# Fitting a nanobody to the surface of CcgAII

The nanobody covers a patch of helices and loops on CcgAII, a protein from Enterobacterales. This surface mixes tyrosines, cysteines and aliphatic side chains with glutamines and several acidic residues.

Target sequence: MCEYHDYEIINKYRNIFSELSKTEQSRCGCVYEMYQRNLSTAIDGYLSELTQEDKRKVIQLARAEFDYISPEEITEAIRQNQEDGYCSHGLDPNCCPLGCGDI

Starting nanobody: QVQLVESGGGLVQAGGSLRLSCAASRSISDYNVMGWYRQAPGKQRELVADIGRRGFAFYADSVKGRFTIARDNAKNTAYLQMNSLKPEDTAVYYCNARRLYLRAGDLWGQGTQVTVSS

Folding the sequences together gives this model.
Amino acid sequence: MCEYHDYEIINKYRNIFSELSKTEQSRCGCVYEMYQRNLSTAIDGYLSELTQEDKRKVIQLARAEFDYISPEEITEAIRQNQEDGYCSHGLDPNCCPLGCGDI
Amino acid sequence: QVQLVESGGGLVQAGGSLRLSCAASRSISDYNVMGWYRQAPGKQRELVADIGRRGFAFYADSVKGRFTIARDNAKNTAYLQMNSLKPEDTAVYYCNARRLYLRAGDLWGQGTQVTVSS
């Protein structure tokens, strides 16, 4: 009973997130971390209307198959990057294609 | 503990091809991204290409259409196919593995020299 519903919801969102992934890949031309954050933000838009039970299952899918990171985790990653001397994109500032090390 | 070992570098004439490999000594399943960087003499090290676990890849503009990154997760290995090589591609090429969450502890190889003669 619950397994049939779970199967349907997971397949639905796998298909949705697969299409989002293709879209965000075409938009981001330079670094995987920017793609990951953009995709995660797009995924968040679909999570807001789910029940808590379905949201938990869909988040598990997103983390396992789409490298999803939550808004809170993105904020913490940026803070940690600053402490460790990396740019906000998680790269050495001198290696970042967005020019984070330029003065 | 985990080591990345690059291979496949060398000397090649302009227009030629090389295939670089980067093999991890142990499982790197916790490392979401594998990538290639390069550093030419007198230049800063730059990202060339990276690839996630699903196989989505991103390329620097200077190599798009000429280079292809691929990943074999079962073998903990990434590949960089370099076609239509130019003298400007001459550099030491470094393999990298990194986590997308908590950026501490990137893995780096020692590098492999690629030299493209005109």

All structures here are computed, and each change in binding reflects a model's assessment of the predicted interface, not a measurement. Residues are numbered sequentially along each chain, without an antibody scheme. Each step alters the running best, initially the starting nanobody, and is compared with it.

## CDR2 and CDR3 around target Tyr32 and Glu33

Step 1. Is changing phenylalanine 58 to tyrosine and tyrosine 59 to lysine likely to make the binder stickier?

Result: No, it is predicted to be less sticky. In CDR2, Phe58 rests against target Gln25, Cys28, Val31, Tyr32 and Tyr35, while binder Tyr59 only grazes the target. The variant cannot be placed reliably. A hydroxyl may suit this largely nonpolar patch poorly, but the lysine could also be responsible.

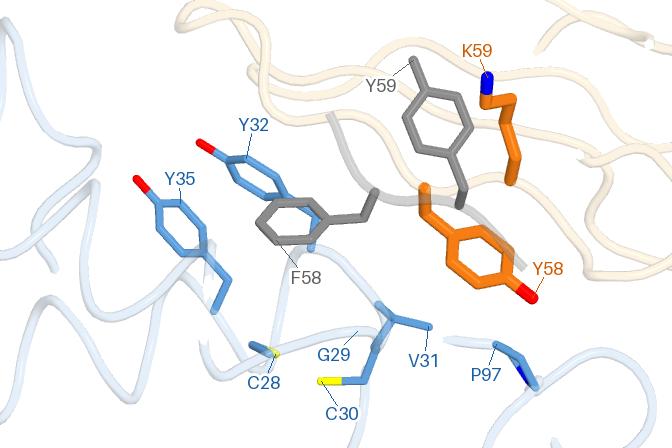
Phenylalanine 58 to tyrosine and tyrosine 59 to lysine, with old side chains gray, new ones orange, and target residues including Val31, Tyr32 and Tyr35 blue. The close-ups each come from a single predicted structure, whose polar contacts are dashed; the text counts only contacts that most of the models share.

Step 2. Is the binder improved by changing aspartate 50 to serine, arginine 53 to glutamate and arginine 98 to leucine?

Result: It appears not; predicted binding worsens sharply. Binder Asp50 hydrogen-bonds to the backbone of target Tyr32, while the arginines at 53 and 98 form salt bridges with target Asp67 and Glu33, respectively. No dependable complex emerges, plausibly because neither replacement for arginine can pair with an acid.

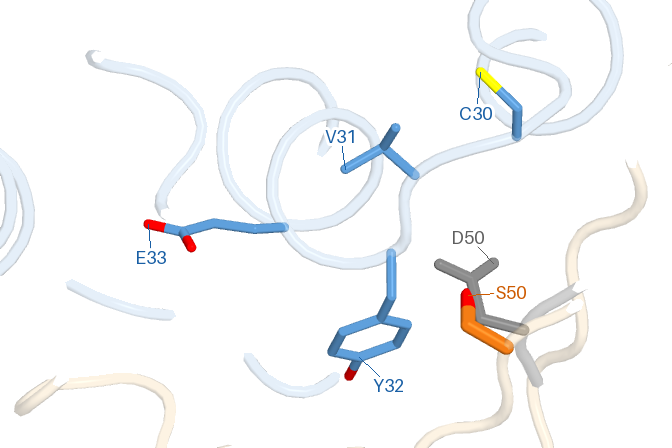
Aspartate 50 to serine, beside target Tyr32 and Glu33.

Step 3. Is leucine 100 to arginine expected to increase affinity?

Result: No; a decrease is expected. Leu100 in CDR3 lies against target Tyr32, Glu33, Gln36 and Asp67. Nearby acids might seem to invite arginine, yet the variant's placement is uncertain. Its bulky charged tip may be hard to accommodate.

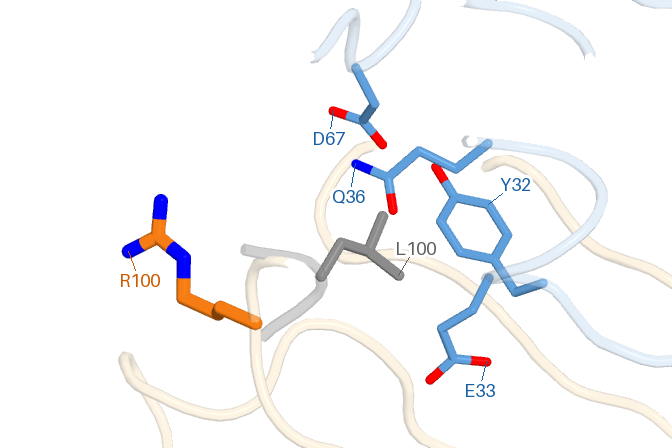
Leucine 100 to arginine, among target Tyr32, Glu33, Gln36 and Asp67.

Step 4. Is changing asparagine 32 to arginine, phenylalanine 56 to glycine and arginine 98 to tryptophan likely to make the binder stickier?

Result: No, it is modelled as far less sticky. Asn32 in CDR1 hydrogen-bonds to target Asp67, and Phe56 in CDR2 covers target Ser21, Gln25 and Tyr35. Both side chains go, along with the arginine paired with target Glu33. The variant has no convincing fit, and the three effects cannot be separated.

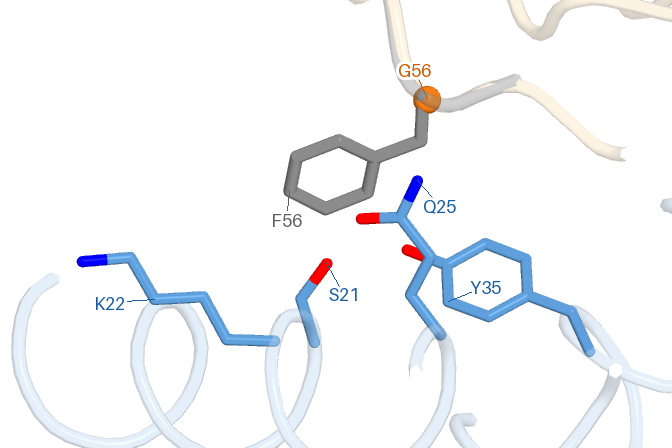
Phenylalanine 56 to glycine, laid onto the earlier pose near target Ser21, Gln25 and Tyr35.

Step 5. Is the binder improved by arginine 103 to lysine?

Result: It appears not; predicted binding hardly changes. Arg103 in CDR3 forms a salt bridge with target Glu33 and a hydrogen bond to the backbone of target Gly90. Lysine merely brushes target Asn81 and Gly90, suggesting that those bonds are dispensable. The starting design remains the running best.

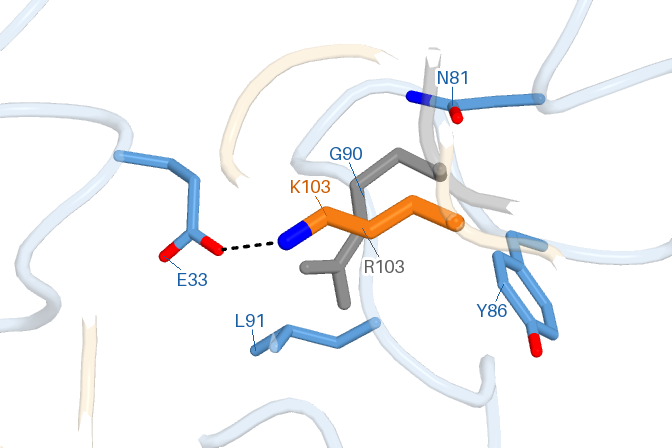
Arginine 103 to lysine, near target Glu33, Asn81 and Gly90.

## CDR2 along target Gln25 and Tyr35

Step 6. Is changing isoleucine 51 to methionine, glycine 52 to phenylalanine and phenylalanine 58 to tyrosine expected to increase affinity?

Result: No; a large decrease is expected. Binder Ile51 and Gly52 lightly touch target Tyr32, and the variant has no reliable placement. A ring where glycine had no side chain may crowd that tyrosine, though the other substitutions could contribute.

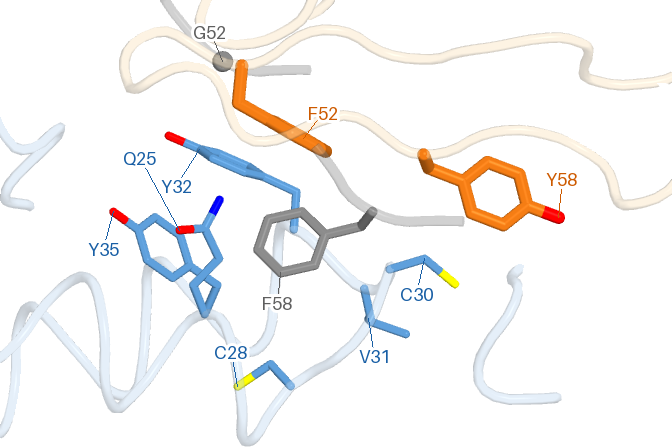
Phenylalanine 58 to tyrosine and glycine 52 to phenylalanine, near target Gln25, Tyr32 and Tyr35.

Step 7. Is changing isoleucine 51 to methionine and phenylalanine 58 to isoleucine likely to make the binder stickier?

Result: No, predicted stickiness is about the same, and neither is kept. Binder Met51 still skims target Tyr32, while binder Ile58 meets target Cys30, Val31 and Tyr32. Binder Phe56 trades target Ser21 for Tyr32, and binder Asp50 loses its hydrogen bond. Position 58 apparently does not need an aromatic ring.

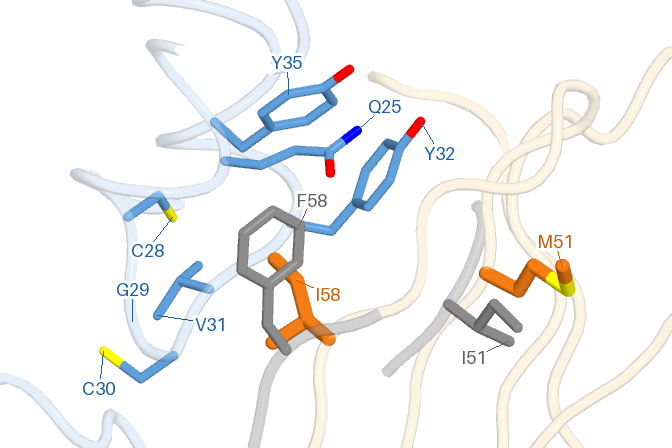
Phenylalanine 58 to isoleucine and isoleucine 51 to methionine, near target Cys30, Val31 and Tyr32.

Step 8. Is the binder improved by changing arginine 54 to alanine and phenylalanine 56 to isoleucine?

Result: It appears so; predicted binding strengthens, and both enter the running best. At binder position 54, arginine leans on target Glu65 and Phe66, whereas alanine scarcely reaches Glu65. Binder Ile56 keeps target Gln25 and Tyr35 and exchanges Ser21 for Tyr32. A branched aliphatic group may fit the two tyrosines better, but neither substitution is tested alone.

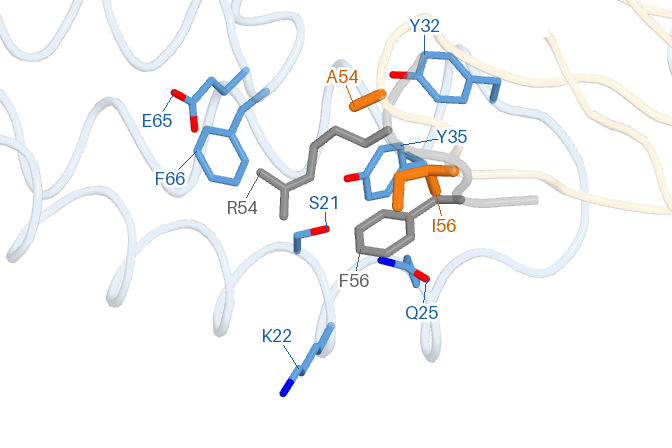
Phenylalanine 56 to isoleucine and arginine 54 to alanine, with target Tyr32, Tyr35, Glu65 and Phe66.

## CDR2, CDR3 and the stretch from target Asp67 to Tyr86

Step 9. Is leucine 100 to methionine expected to increase affinity?

Result: No; little change is expected, so leucine stays. Leucine contacts target Tyr32, Glu33 and Gln36, while methionine only grazes target Ile69, and binder Phe58 gains target Cys30. Leucine's exact contacts seem expendable, which suggests that arginine's cost in step 3 comes from its charge or shape.

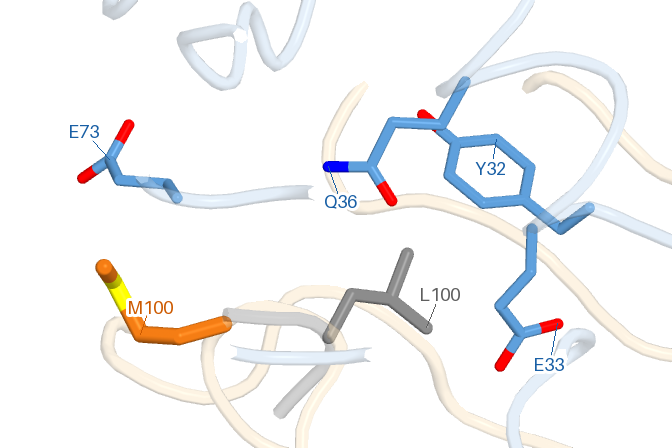
Leucine 100 to methionine, near target Tyr32, Glu33 and Gln36.

Step 10. Is changing aspartate 50 to tyrosine and alanine 54 to arginine likely to make the binder stickier?

Result: No, it is predicted to be much less sticky. Tyrosine replaces the small side chain bonded to the backbone of target Tyr32, and no trustworthy arrangement results. Since the starting design accommodates Arg54, crowding at binder position 50 is the likelier cause, though unproven.

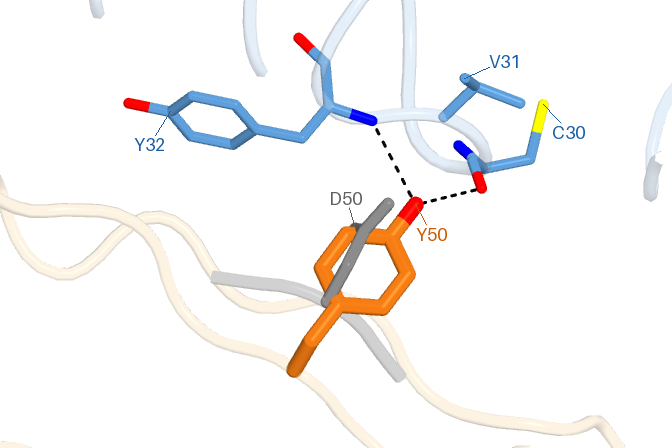
Aspartate 50 to tyrosine, beside target Cys30, Val31 and Tyr32.

Step 11. Is the binder improved by changing arginine 53 to tyrosine, isoleucine 56 to leucine and arginine 103 to tyrosine?

Result: It appears not; computed binding worsens greatly. In the running best, Arg53 pairs with target Asp67, Ile56 sits against the target's tyrosines, and Arg103 now rests on target Gln80. Two positive charges give way to rigid rings near an acidic surface, but without a reliable structure the cause stays open.

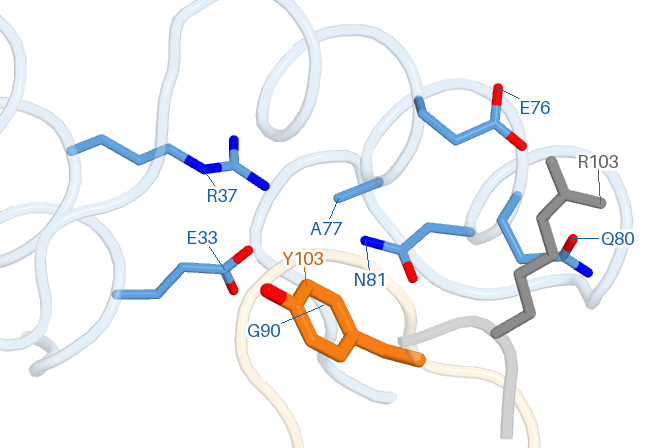
Arginine 103 to tyrosine, laid onto the earlier pose near target Glu33, Gln80 and Asn81.

Step 12. Is changing isoleucine 51 to valine, leucine 102 to glycine and arginine 103 to glycine expected to increase affinity?

Result: Yes, an increase is expected, and all three are carried forward. Valine, like isoleucine, only brushes target Tyr32. In CDR3, Leu102 has no steady partner, whereas Gly102 lightly meets target Gln80, Asn81 and Asp84. Binder position 103 exchanges contact with target Gln80 for a backbone hydrogen bond to target Tyr86.

Elsewhere, binder Asn32 and the Arg53 backbone gain hydrogen bonds to target Gln36 and Asp67, respectively, while binder Leu100 and Tyr101 lose some packing. The glycines may let CDR3 settle closer, although valine's share is unknown.

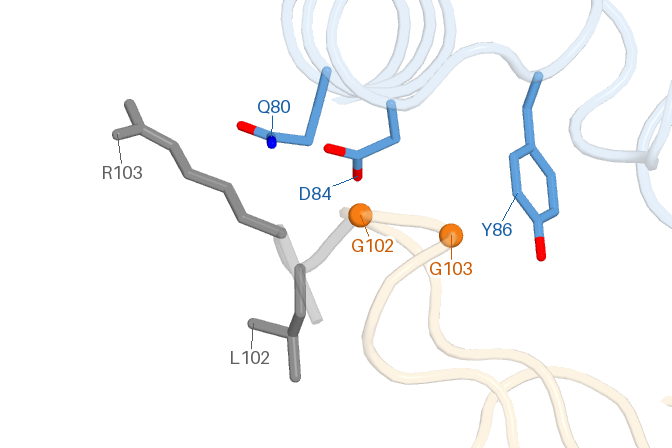
Arginine 103 to glycine and leucine 102 to glycine, with the old binder laid onto the new pose near target Gln80, Asp84 and Tyr86.

## CDR2 between target Cys30 and Asp67

Step 13. Is glycine 52 to serine likely to make the binder stickier?

Result: No, it is modelled as far less sticky. Glycine just reaches target Tyr32 and Asp67, while serine presses on Tyr32. The new hydrogen bonds from binder Asn32 and Arg53 disappear, as does binder Val33's contact with target Glu33. Even a small side chain seems to act as a wedge here.

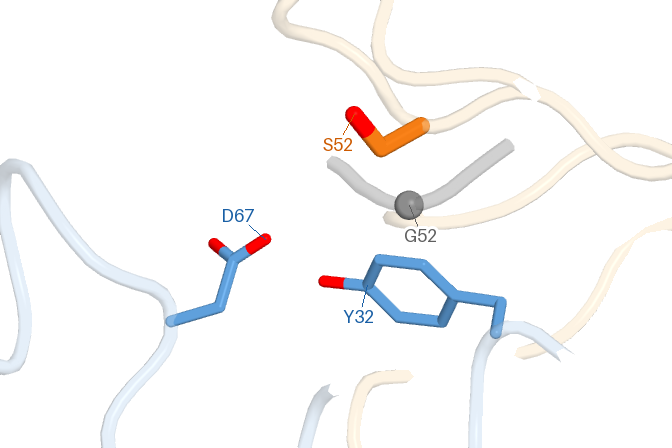
Glycine 52 to serine, near target Tyr32 and Asp67.

Step 14. Is the binder improved by phenylalanine 58 to leucine?

Result: It appears so; predicted binding improves, and leucine joins the running best. It gives up target Cys28 but retains Gln25, Cys30, Tyr32 and Tyr35. Framework Leu47 gains target Cys30 and binder Ala54 gains target Glu65, although binder Val33 loses target Glu33. A smaller hydrophobic side chain may let its neighbours approach.

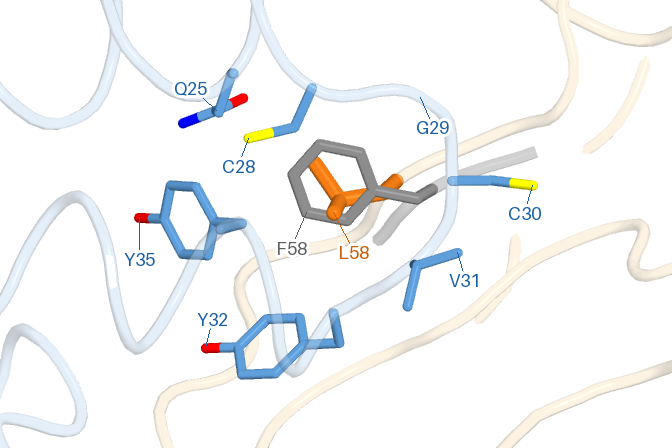
Phenylalanine 58 to leucine, among target Gln25, Cys30, Tyr32 and Tyr35.

Step 15. Is leucine 58 to histidine expected to increase affinity?

Result: No; a steep decrease is expected. Histidine keeps target Cys30, Tyr32 and Tyr35 and swaps Gln25 for Gly29, so contacts alone explain little. Burying its polar ring may be costly.

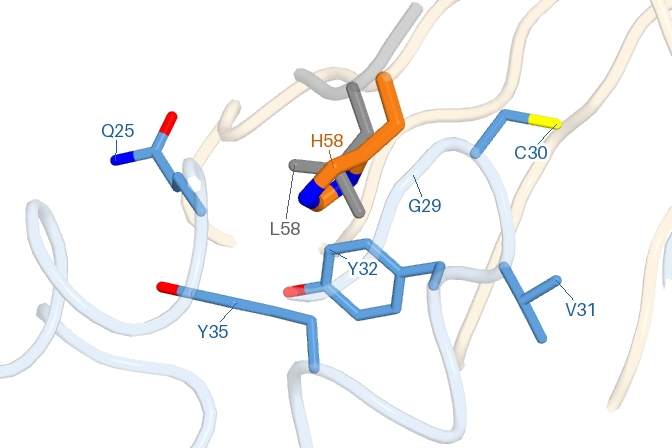
Leucine 58 to histidine, among target Gly29, Cys30, Tyr32 and Tyr35.

Step 16. Is arginine 53 to glutamine likely to make the binder stickier?

Result: No, predicted stickiness is essentially unchanged, and arginine stays. This position now bonds to target Asp67 through its backbone, which glutamine also does, so the charge seems unnecessary in this setting. An added contact between binder Trp108 and target Cys95 brings no evident benefit.

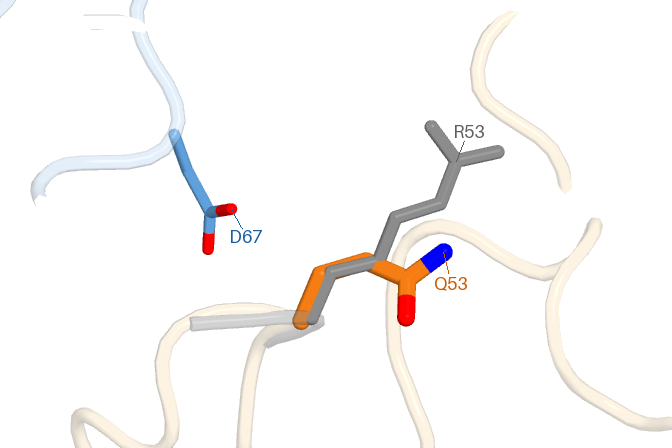
Arginine 53 to glutamine, beside target Asp67.

## The whole interface

The best design comes from step 14 and carries Val51, Ala54, Ile56, Leu58, Gly102 and Gly103. Its interface is modelled with confidence, and its predicted binding is far better than at the start.

Final nanobody: QVQLVESGGGLVQAGGSLRLSCAASRSISDYNVMGWYRQAPGKQRELVADVGRAGIALYADSVKGRFTIARDNAKNTAYLQMNSLKPEDTAVYYCNARRLYGGAGDLWGQGTQVTVSS

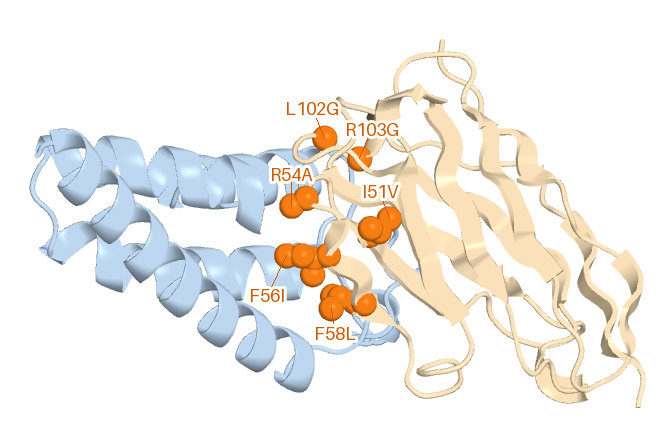
The final complex, with the target pale blue, the binder pale orange and side chains that differ from the start as orange spheres.

The predictions favor aliphatic side chains at binder positions 56 and 58 against target Gln25, Tyr32 and Tyr35, with glycine at binder position 52. They also favor a design rich in backbone hydrogen bonds: binder positions 53 and 54 reach target Asp67, and binder Gly102 and Gly103 reach target Gln80, Asp84 and Tyr86.

Binder Asn32, Asp50 and Arg98 supply polar partners for target Gln36, the Tyr32 backbone and Glu33, and seem worth keeping, though none is varied alone. Binder Leu100 and Tyr101 cover the region around target Ala77, while framework Arg45 and Leu47 meet target Cys95 and Pro97. The predictions argue against a side chain at binder position 52, a polar ring at 58, arginine at 100 and, less certainly, bulk at 50.